The target is flavodoxin from Porphyromonas.

Target sequence: MKATILYQSKKGRTAGWARAMAMYLWSRGVNVNFGALSDFKDDQIKDSDLLMLGSWTSGWFVVNQHPSHLWVEGSRKLPATLPPNLVLFATYKLRTGAIFNRMKRHLNLSGVACIDTMRSRTGILSEDDKRRLDHYIEKIKTLHEKSK

Starting minibinder sequence: MKKLMKKANKLFDSAMEHSVVSSDPAAEARLRELAGKVVAGTPTEADMKELIKLFQDAIAEQEERERRRNGQ

Computed backbone of the complex, before any changes:
Amino acid sequence: MKATILYQSKKGRTAGWARAMAMYLWSRGVNVNFGALSDFKDDQIKDSDLLMLGSWTSGWFVVNQHPSHLWVEGSRKLPATLPPNLVLFATYKLRTGAIFNRMKRHLNLSGVACIDTMRSRTGILSEDDKRRLDHYIEKIKTLHEKSK
Amino acid sequence: MKKLMKKANKLFDSAMEHSVVSSDPAAEARLRELAGKVVAGTPTEADMKELIKLFQDAIAEQEERERRRNGQ
Repeated sequence: MKATILYQSKKGRTAGWARAMAMYLWSRGVNVNFGALSDFKDDQIKDSDLLMLGSWTSGWFVVNQHPSHLWVEGSRKLPATLPPNLVLFATYKLRTGAIFNRMKRHLNLSGVACIDTMRSRTGILSEDDKRRLDHYIEKIKTLHEKSK
Repeated sequence: MKKLMKKANKLFDSAMEHSVVSSDPAAEARLRELAGKVVAGTPTEADMKELIKLFQDAIAEQEERERRRNGQ
């Protein structure tokens, strides 16, 4: 099983959370590729079973919540064919609003299941985060068994 | 502990970005075990030093393999 985790971060909160999630998956036996959405290799994405994409939440106060401009630019460089399982994640100060629907607008989701969205105010890996990550691992293992 | 964590984070980022893998299955298994202690919030300083050394060894091994391929 291979996962690729790509983030865009401004102050390090999103990067720290993404690293913790990547390290957790890796500790559970997942093969992990981890890095900035601005700098990735297409072939590492194409071979992944799980893609996790994340941004800090941009917007003014409690309105117009959206992914950062740099996240949008980075998403345009993604390969046309994405991994079959997608998780979106975001750090936020007040709220996330419609950020995940806005992220989806920038992605080609043909043949892709967005299996979850994850949000964090602190960027610290929580027990709920670990339970979600474990669930993704089990779901993908089950799908591989059914396809074989 | 903060300095060790910062160094380990840099090495983890480099290893995962370049898909570095130890050629020794036991070292790889130990690396993944130590990473588990980090995310659980329970690493000792000795755990962190061991993690750093194992990452450094794996990265150095990968660089040597690449040097041999390019310098042949």

All structures here are predicted, and every effect on binding is computed from them rather than measured.

The first round changes D to H at position 13 of the binder, and the modelled interaction gets weaker. In the binder's first helix, D13 forms a salt bridge with target R19 and rests against target F34. Histidine keeps the F34 contact but, being mostly uncharged, loses the salt bridge, which probably accounts for the decline. The starting design remains the template, the best design so far and the basis for the next substitution.

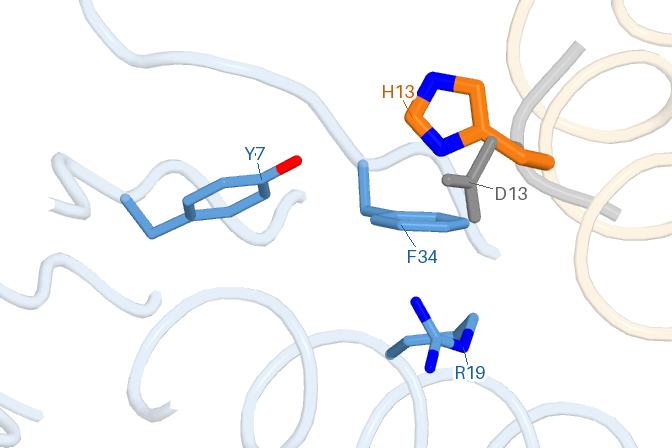
D to H at position 13, with the old side chain in gray, the new one in orange, and target Y7, R19 and F34 in blue. The close-ups each come from a single predicted structure, whose polar contacts are dashed; the text goes by what most predictions agree on, which may be fewer bonds.

With R to I at position 32, in the second helix, the modelled interaction becomes far weaker. The binder's R32 lies against target W26 and G29 and hydrogen-bonds to N31 and to the backbone of W26 and V30. Isoleucine has no polar side-chain group to make such bonds, and the variant cannot be placed reliably on the target.

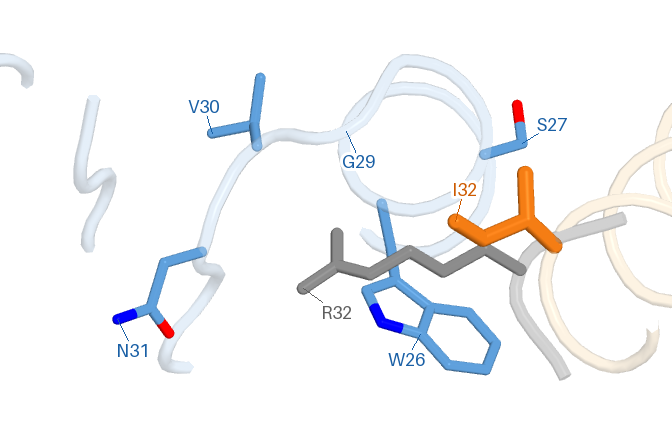
R to I at position 32, near target W26, S27, G29, V30 and N31.

R to Y at position 32 also weakens the modelled interaction greatly. Tyrosine offers a hydroxyl, but that is probably a poor replacement for a guanidinium group, which donates hydrogen bonds in several directions. The predicted complex is too uncertain to assign new contacts.

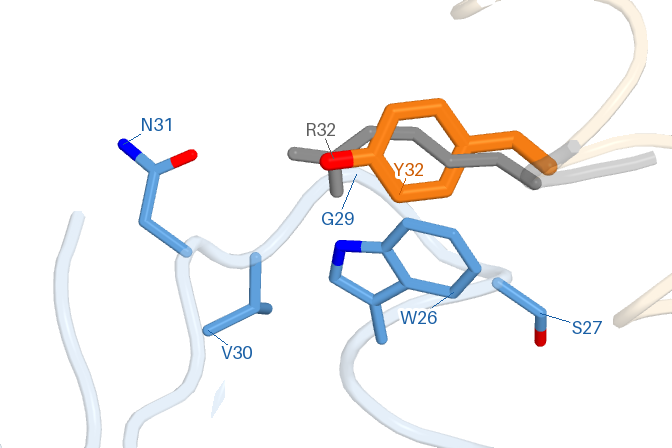
R to Y at position 32, overlaid on the template's pose beside target W26, S27, G29, V30 and N31.

The next round tries R to W at position 32, and the modelled interaction is again much weaker. An indole could in principle cover target W26, yet no dependable binding arrangement emerges. Bulk and a ring NH apparently cannot stand in for arginine's reach to the target backbone.

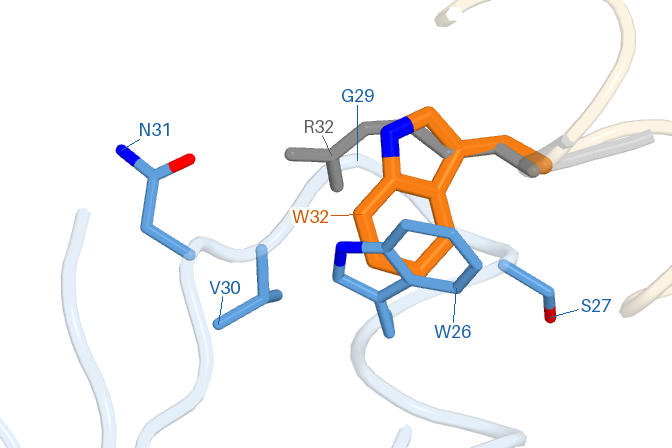
R to W at position 32, superimposed on the template's pose with target W26, S27, G29, V30 and N31.

A to L at position 58, in the third helix, leaves the modelled interaction about the same. Neither residue keeps up a contact with the target, so the added hydrophobic surface has no evident partner there. A hydrogen bond appears between the backbones of binder M16 and target F34 without clear benefit, and the template keeps alanine.

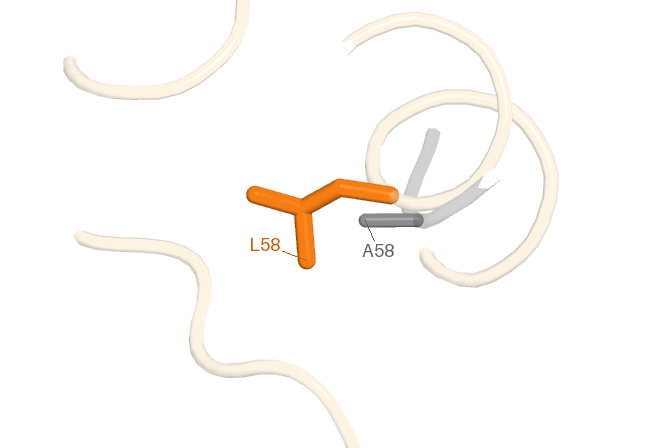
A to L at position 58, with no target residue close enough to be drawn.

A far weaker modelled interaction follows M to V at position 16. From the first helix, methionine extends across target W26, V32 and F34, a hydrophobic patch spanning helix and strand. Valine touches target N33 and F34 instead, and its short, branched side chain probably leaves the W26 and V32 side of the patch unfilled.

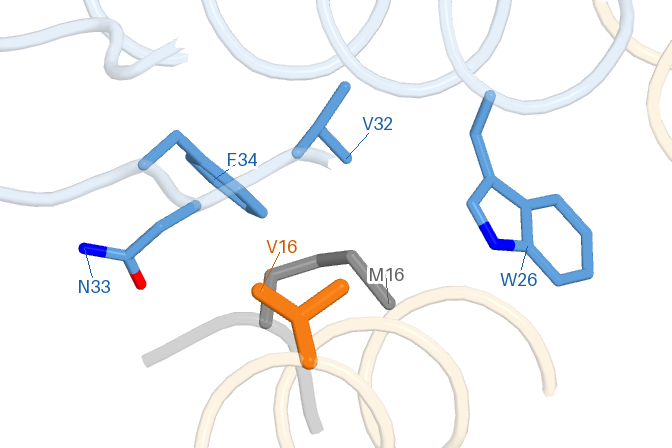
M to V at position 16, among target W26, V32, N33 and F34.

Changing F to I at position 12 makes the modelled interaction weaker. This first-helix phenylalanine sits against R19, A22, M23 and W26 along a target helix. Isoleucine retains R19 and M23 and picks up target F34, but gives up A22 and W26. The broad ring seems to suit this surface better, even though the variant gains a backbone hydrogen bond between binder M16 and target F34.

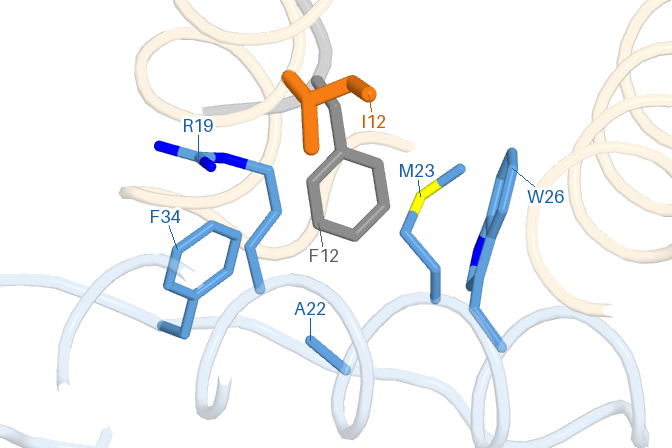
F to I at position 12, facing target R19, A22, M23, W26 and F34.

After R to K at position 32, the modelled interaction is far weaker, and no trustworthy placement is found. Lysine preserves the positive charge and a long, flexible chain, so charge alone appears insufficient. The likelier requirement is arginine's flat array of donors, which serves target N31 and the nearby backbone together.

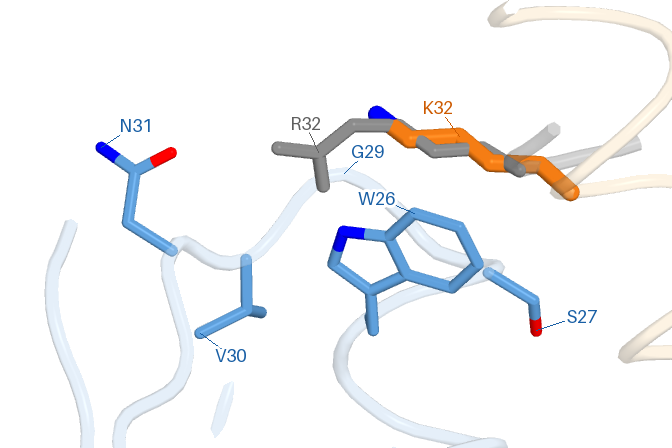
R to K at position 32, beside target W26, S27, G29, V30 and N31.

The substitution D to E at position 13 weakens the modelled interaction. Glutamate keeps both the salt bridge to target R19 and the contact with F34. Nearby, however, binder M16 loses its packing against F34, while binder E17 no longer sits close to the like-charged target D39. The extra methylene may shift the first helix, costing more in packing than it saves in repulsion.

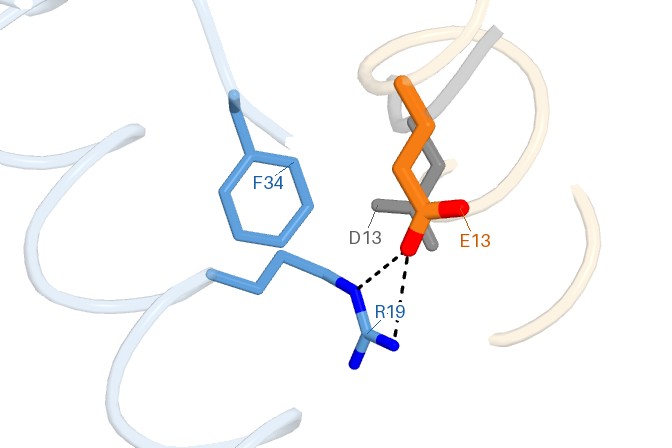
D to E at position 13, with target R19 and F34.

V to M at position 39, in the second helix, likewise gives a weaker modelled interaction. Both residues lie against target M23 and Y24 and hydrogen-bond through their backbone to target K130. Binder A35, though, loses its contact with M23, suggesting that the longer side chain props the helix away from the target. The template is still the starting design.

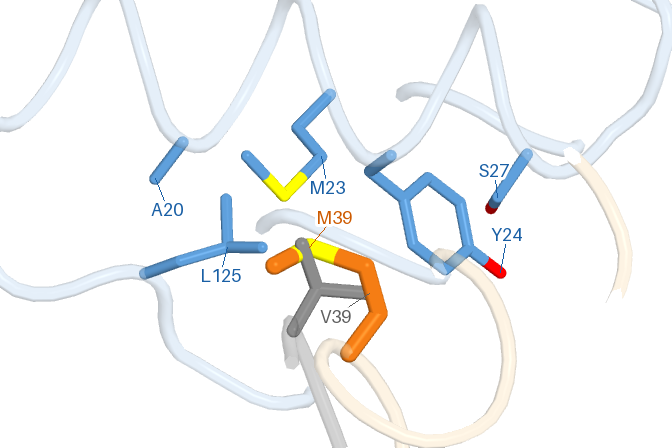
V to M at position 39, near target A20, M23, Y24, S27 and L125.

With E to Y at position 17, the modelled interaction gets stronger. The first-helix glutamate places a negative charge close to D39 in a target loop. Tyrosine instead hydrogen-bonds to D39 and lays its ring against D39 and K41. Relief of repulsion and the new contacts may both contribute, and this variant becomes the template.

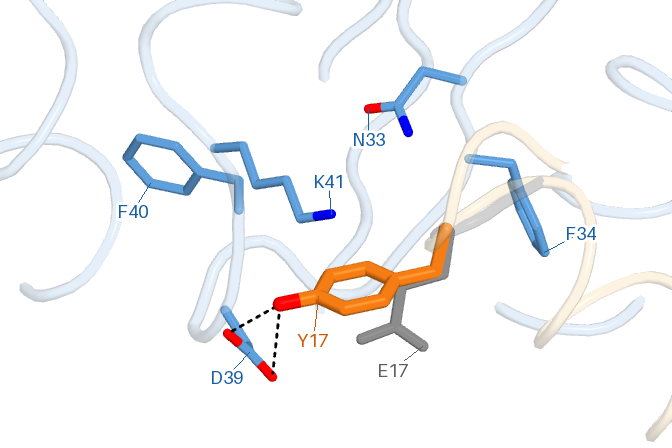
E to Y at position 17, alongside target N33, F34, D39, F40 and K41.

L to A at position 31, in the second helix, strengthens the modelled interaction further. Leucine and alanine both touch target W26, so the contacts do not explain the gain, although a smaller residue might ease crowding around the indole. A31 joins Y17 in the template.

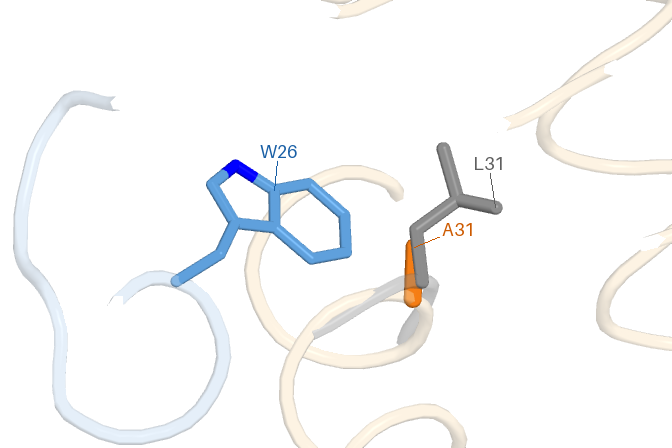
L to A at position 31, next to target W26.

On this template, R to D at position 32 makes the modelled interaction far weaker and leaves the binder's placement uncertain. Aspartate is short and negatively charged, and its side chain cannot donate hydrogen bonds to the target's backbone carbonyls. Like the other replacements here, it presumably suffers from the loss of arginine's network.

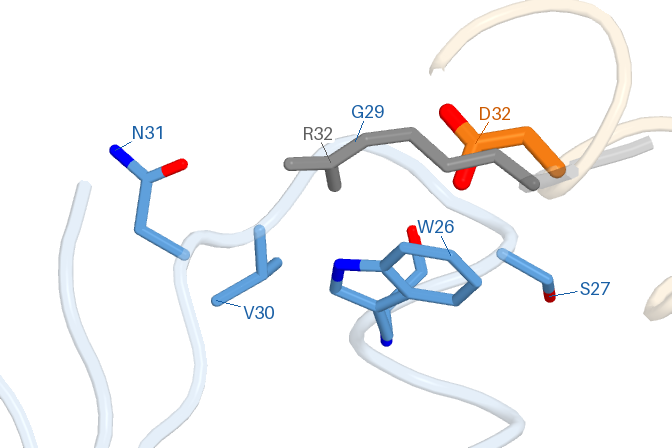
R to D at position 32, laid onto the template's pose with target W26, S27, G29, V30 and N31.

A round with Q to Y at position 62 yields a stronger modelled interaction. This third-helix glutamine has no lasting target contact, and tyrosine only grazes target K41. New hydrogen bonds form elsewhere: between the backbones of binder M16 and target F34, from binder H18 to K41, and from binder S19 to the backbone of target V32. The benefit may therefore be indirect, with the first helix and its adjoining loop settling against the target. Y62 is carried forward.

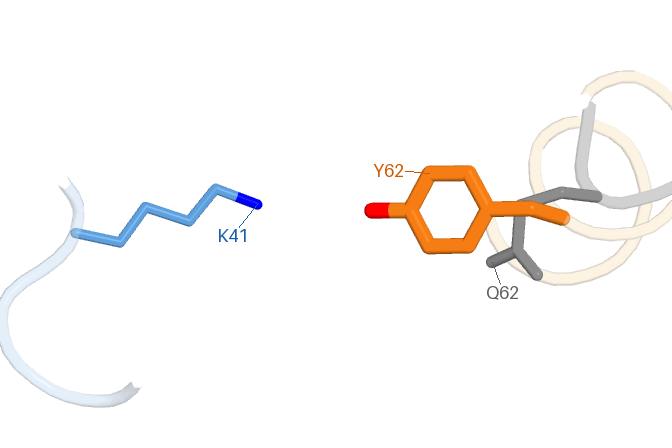
Q to Y at position 62, with target K41.

V to I at position 39 brings essentially no change in the modelled interaction. Isoleucine keeps valine's contacts with target M23 and Y24 and also reaches A20 and L125, but the wider coverage gives no clear advantage. Set beside methionine, it suggests that this site tolerates a compact, branched residue better than a long one. Valine stays.

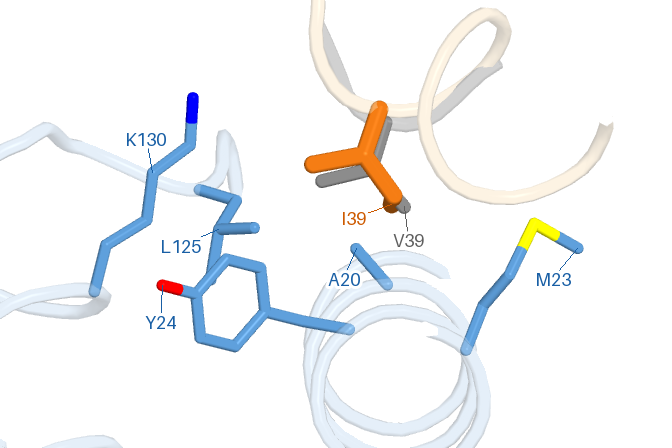
V to I at position 39, among target A20, M23, Y24, L125 and K130.

Following N to L at position 9, in the first helix, the modelled interaction holds about level. Either side chain leans on target R19. Binder D13 gains packing against R19 while binder F12 loses the contact it has with target F34 in the current template, changes that may offset each other. The substitution is not kept.

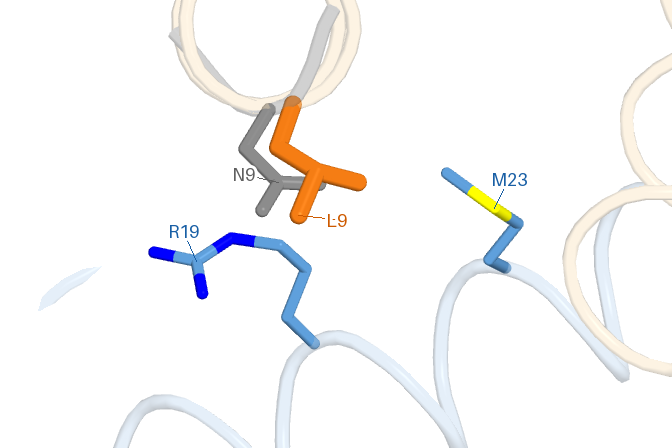
N to L at position 9, near target R19 and M23.

The best design of the series combines E to Y at position 17, L to A at position 31 and Q to Y at position 62. Its modelled interaction is far stronger than that of the starting design, and its interface is predicted with confidence.

Final sequence: MKKLMKKANKLFDSAMYHSVVSSDPAAEARARELAGKVVAGTPTEADMKELIKLFQDAIAEYEERERRRNGQ

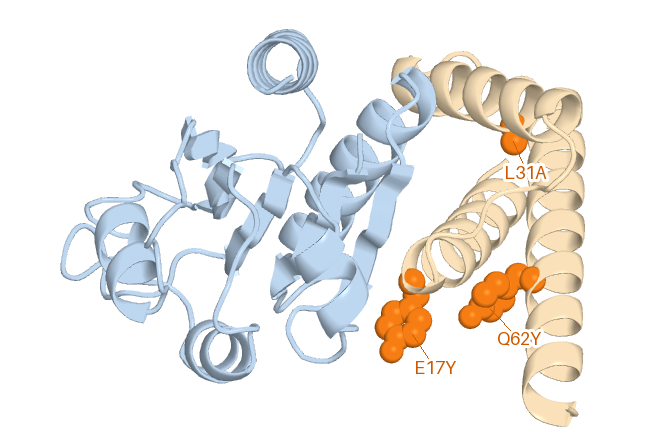
The whole final complex, with the target in pale blue, the binder in pale orange and the side chains that differ from the start as orange spheres.

Against this flavodoxin, the predictions favor a binder that covers the hydrophobic surface around target M23, W26 and F34 and hydrogen-bonds to the adjacent loop and strand. Binder position 32 calls for arginine, since lysine, aspartate, isoleucine, tyrosine and tryptophan all sharply weaken predicted binding. Position 16 does better with long, flexible methionine and position 12 with aromatic phenylalanine than with the branched residues tried. At position 13, aspartate is preferred opposite target R19, apparently for its length as well as its charge.

Around that core, the predictions favor tyrosine at binder position 17, small alanine at 31, valine or isoleucine at 39, and tyrosine at 62, where the help seems indirect. They argue against an acidic residue facing target D39 and against lengthening the side chains at binder positions 13 and 39 at the expense of neighboring contacts. Leucine at position 9 or 58 offers no clear predicted gain.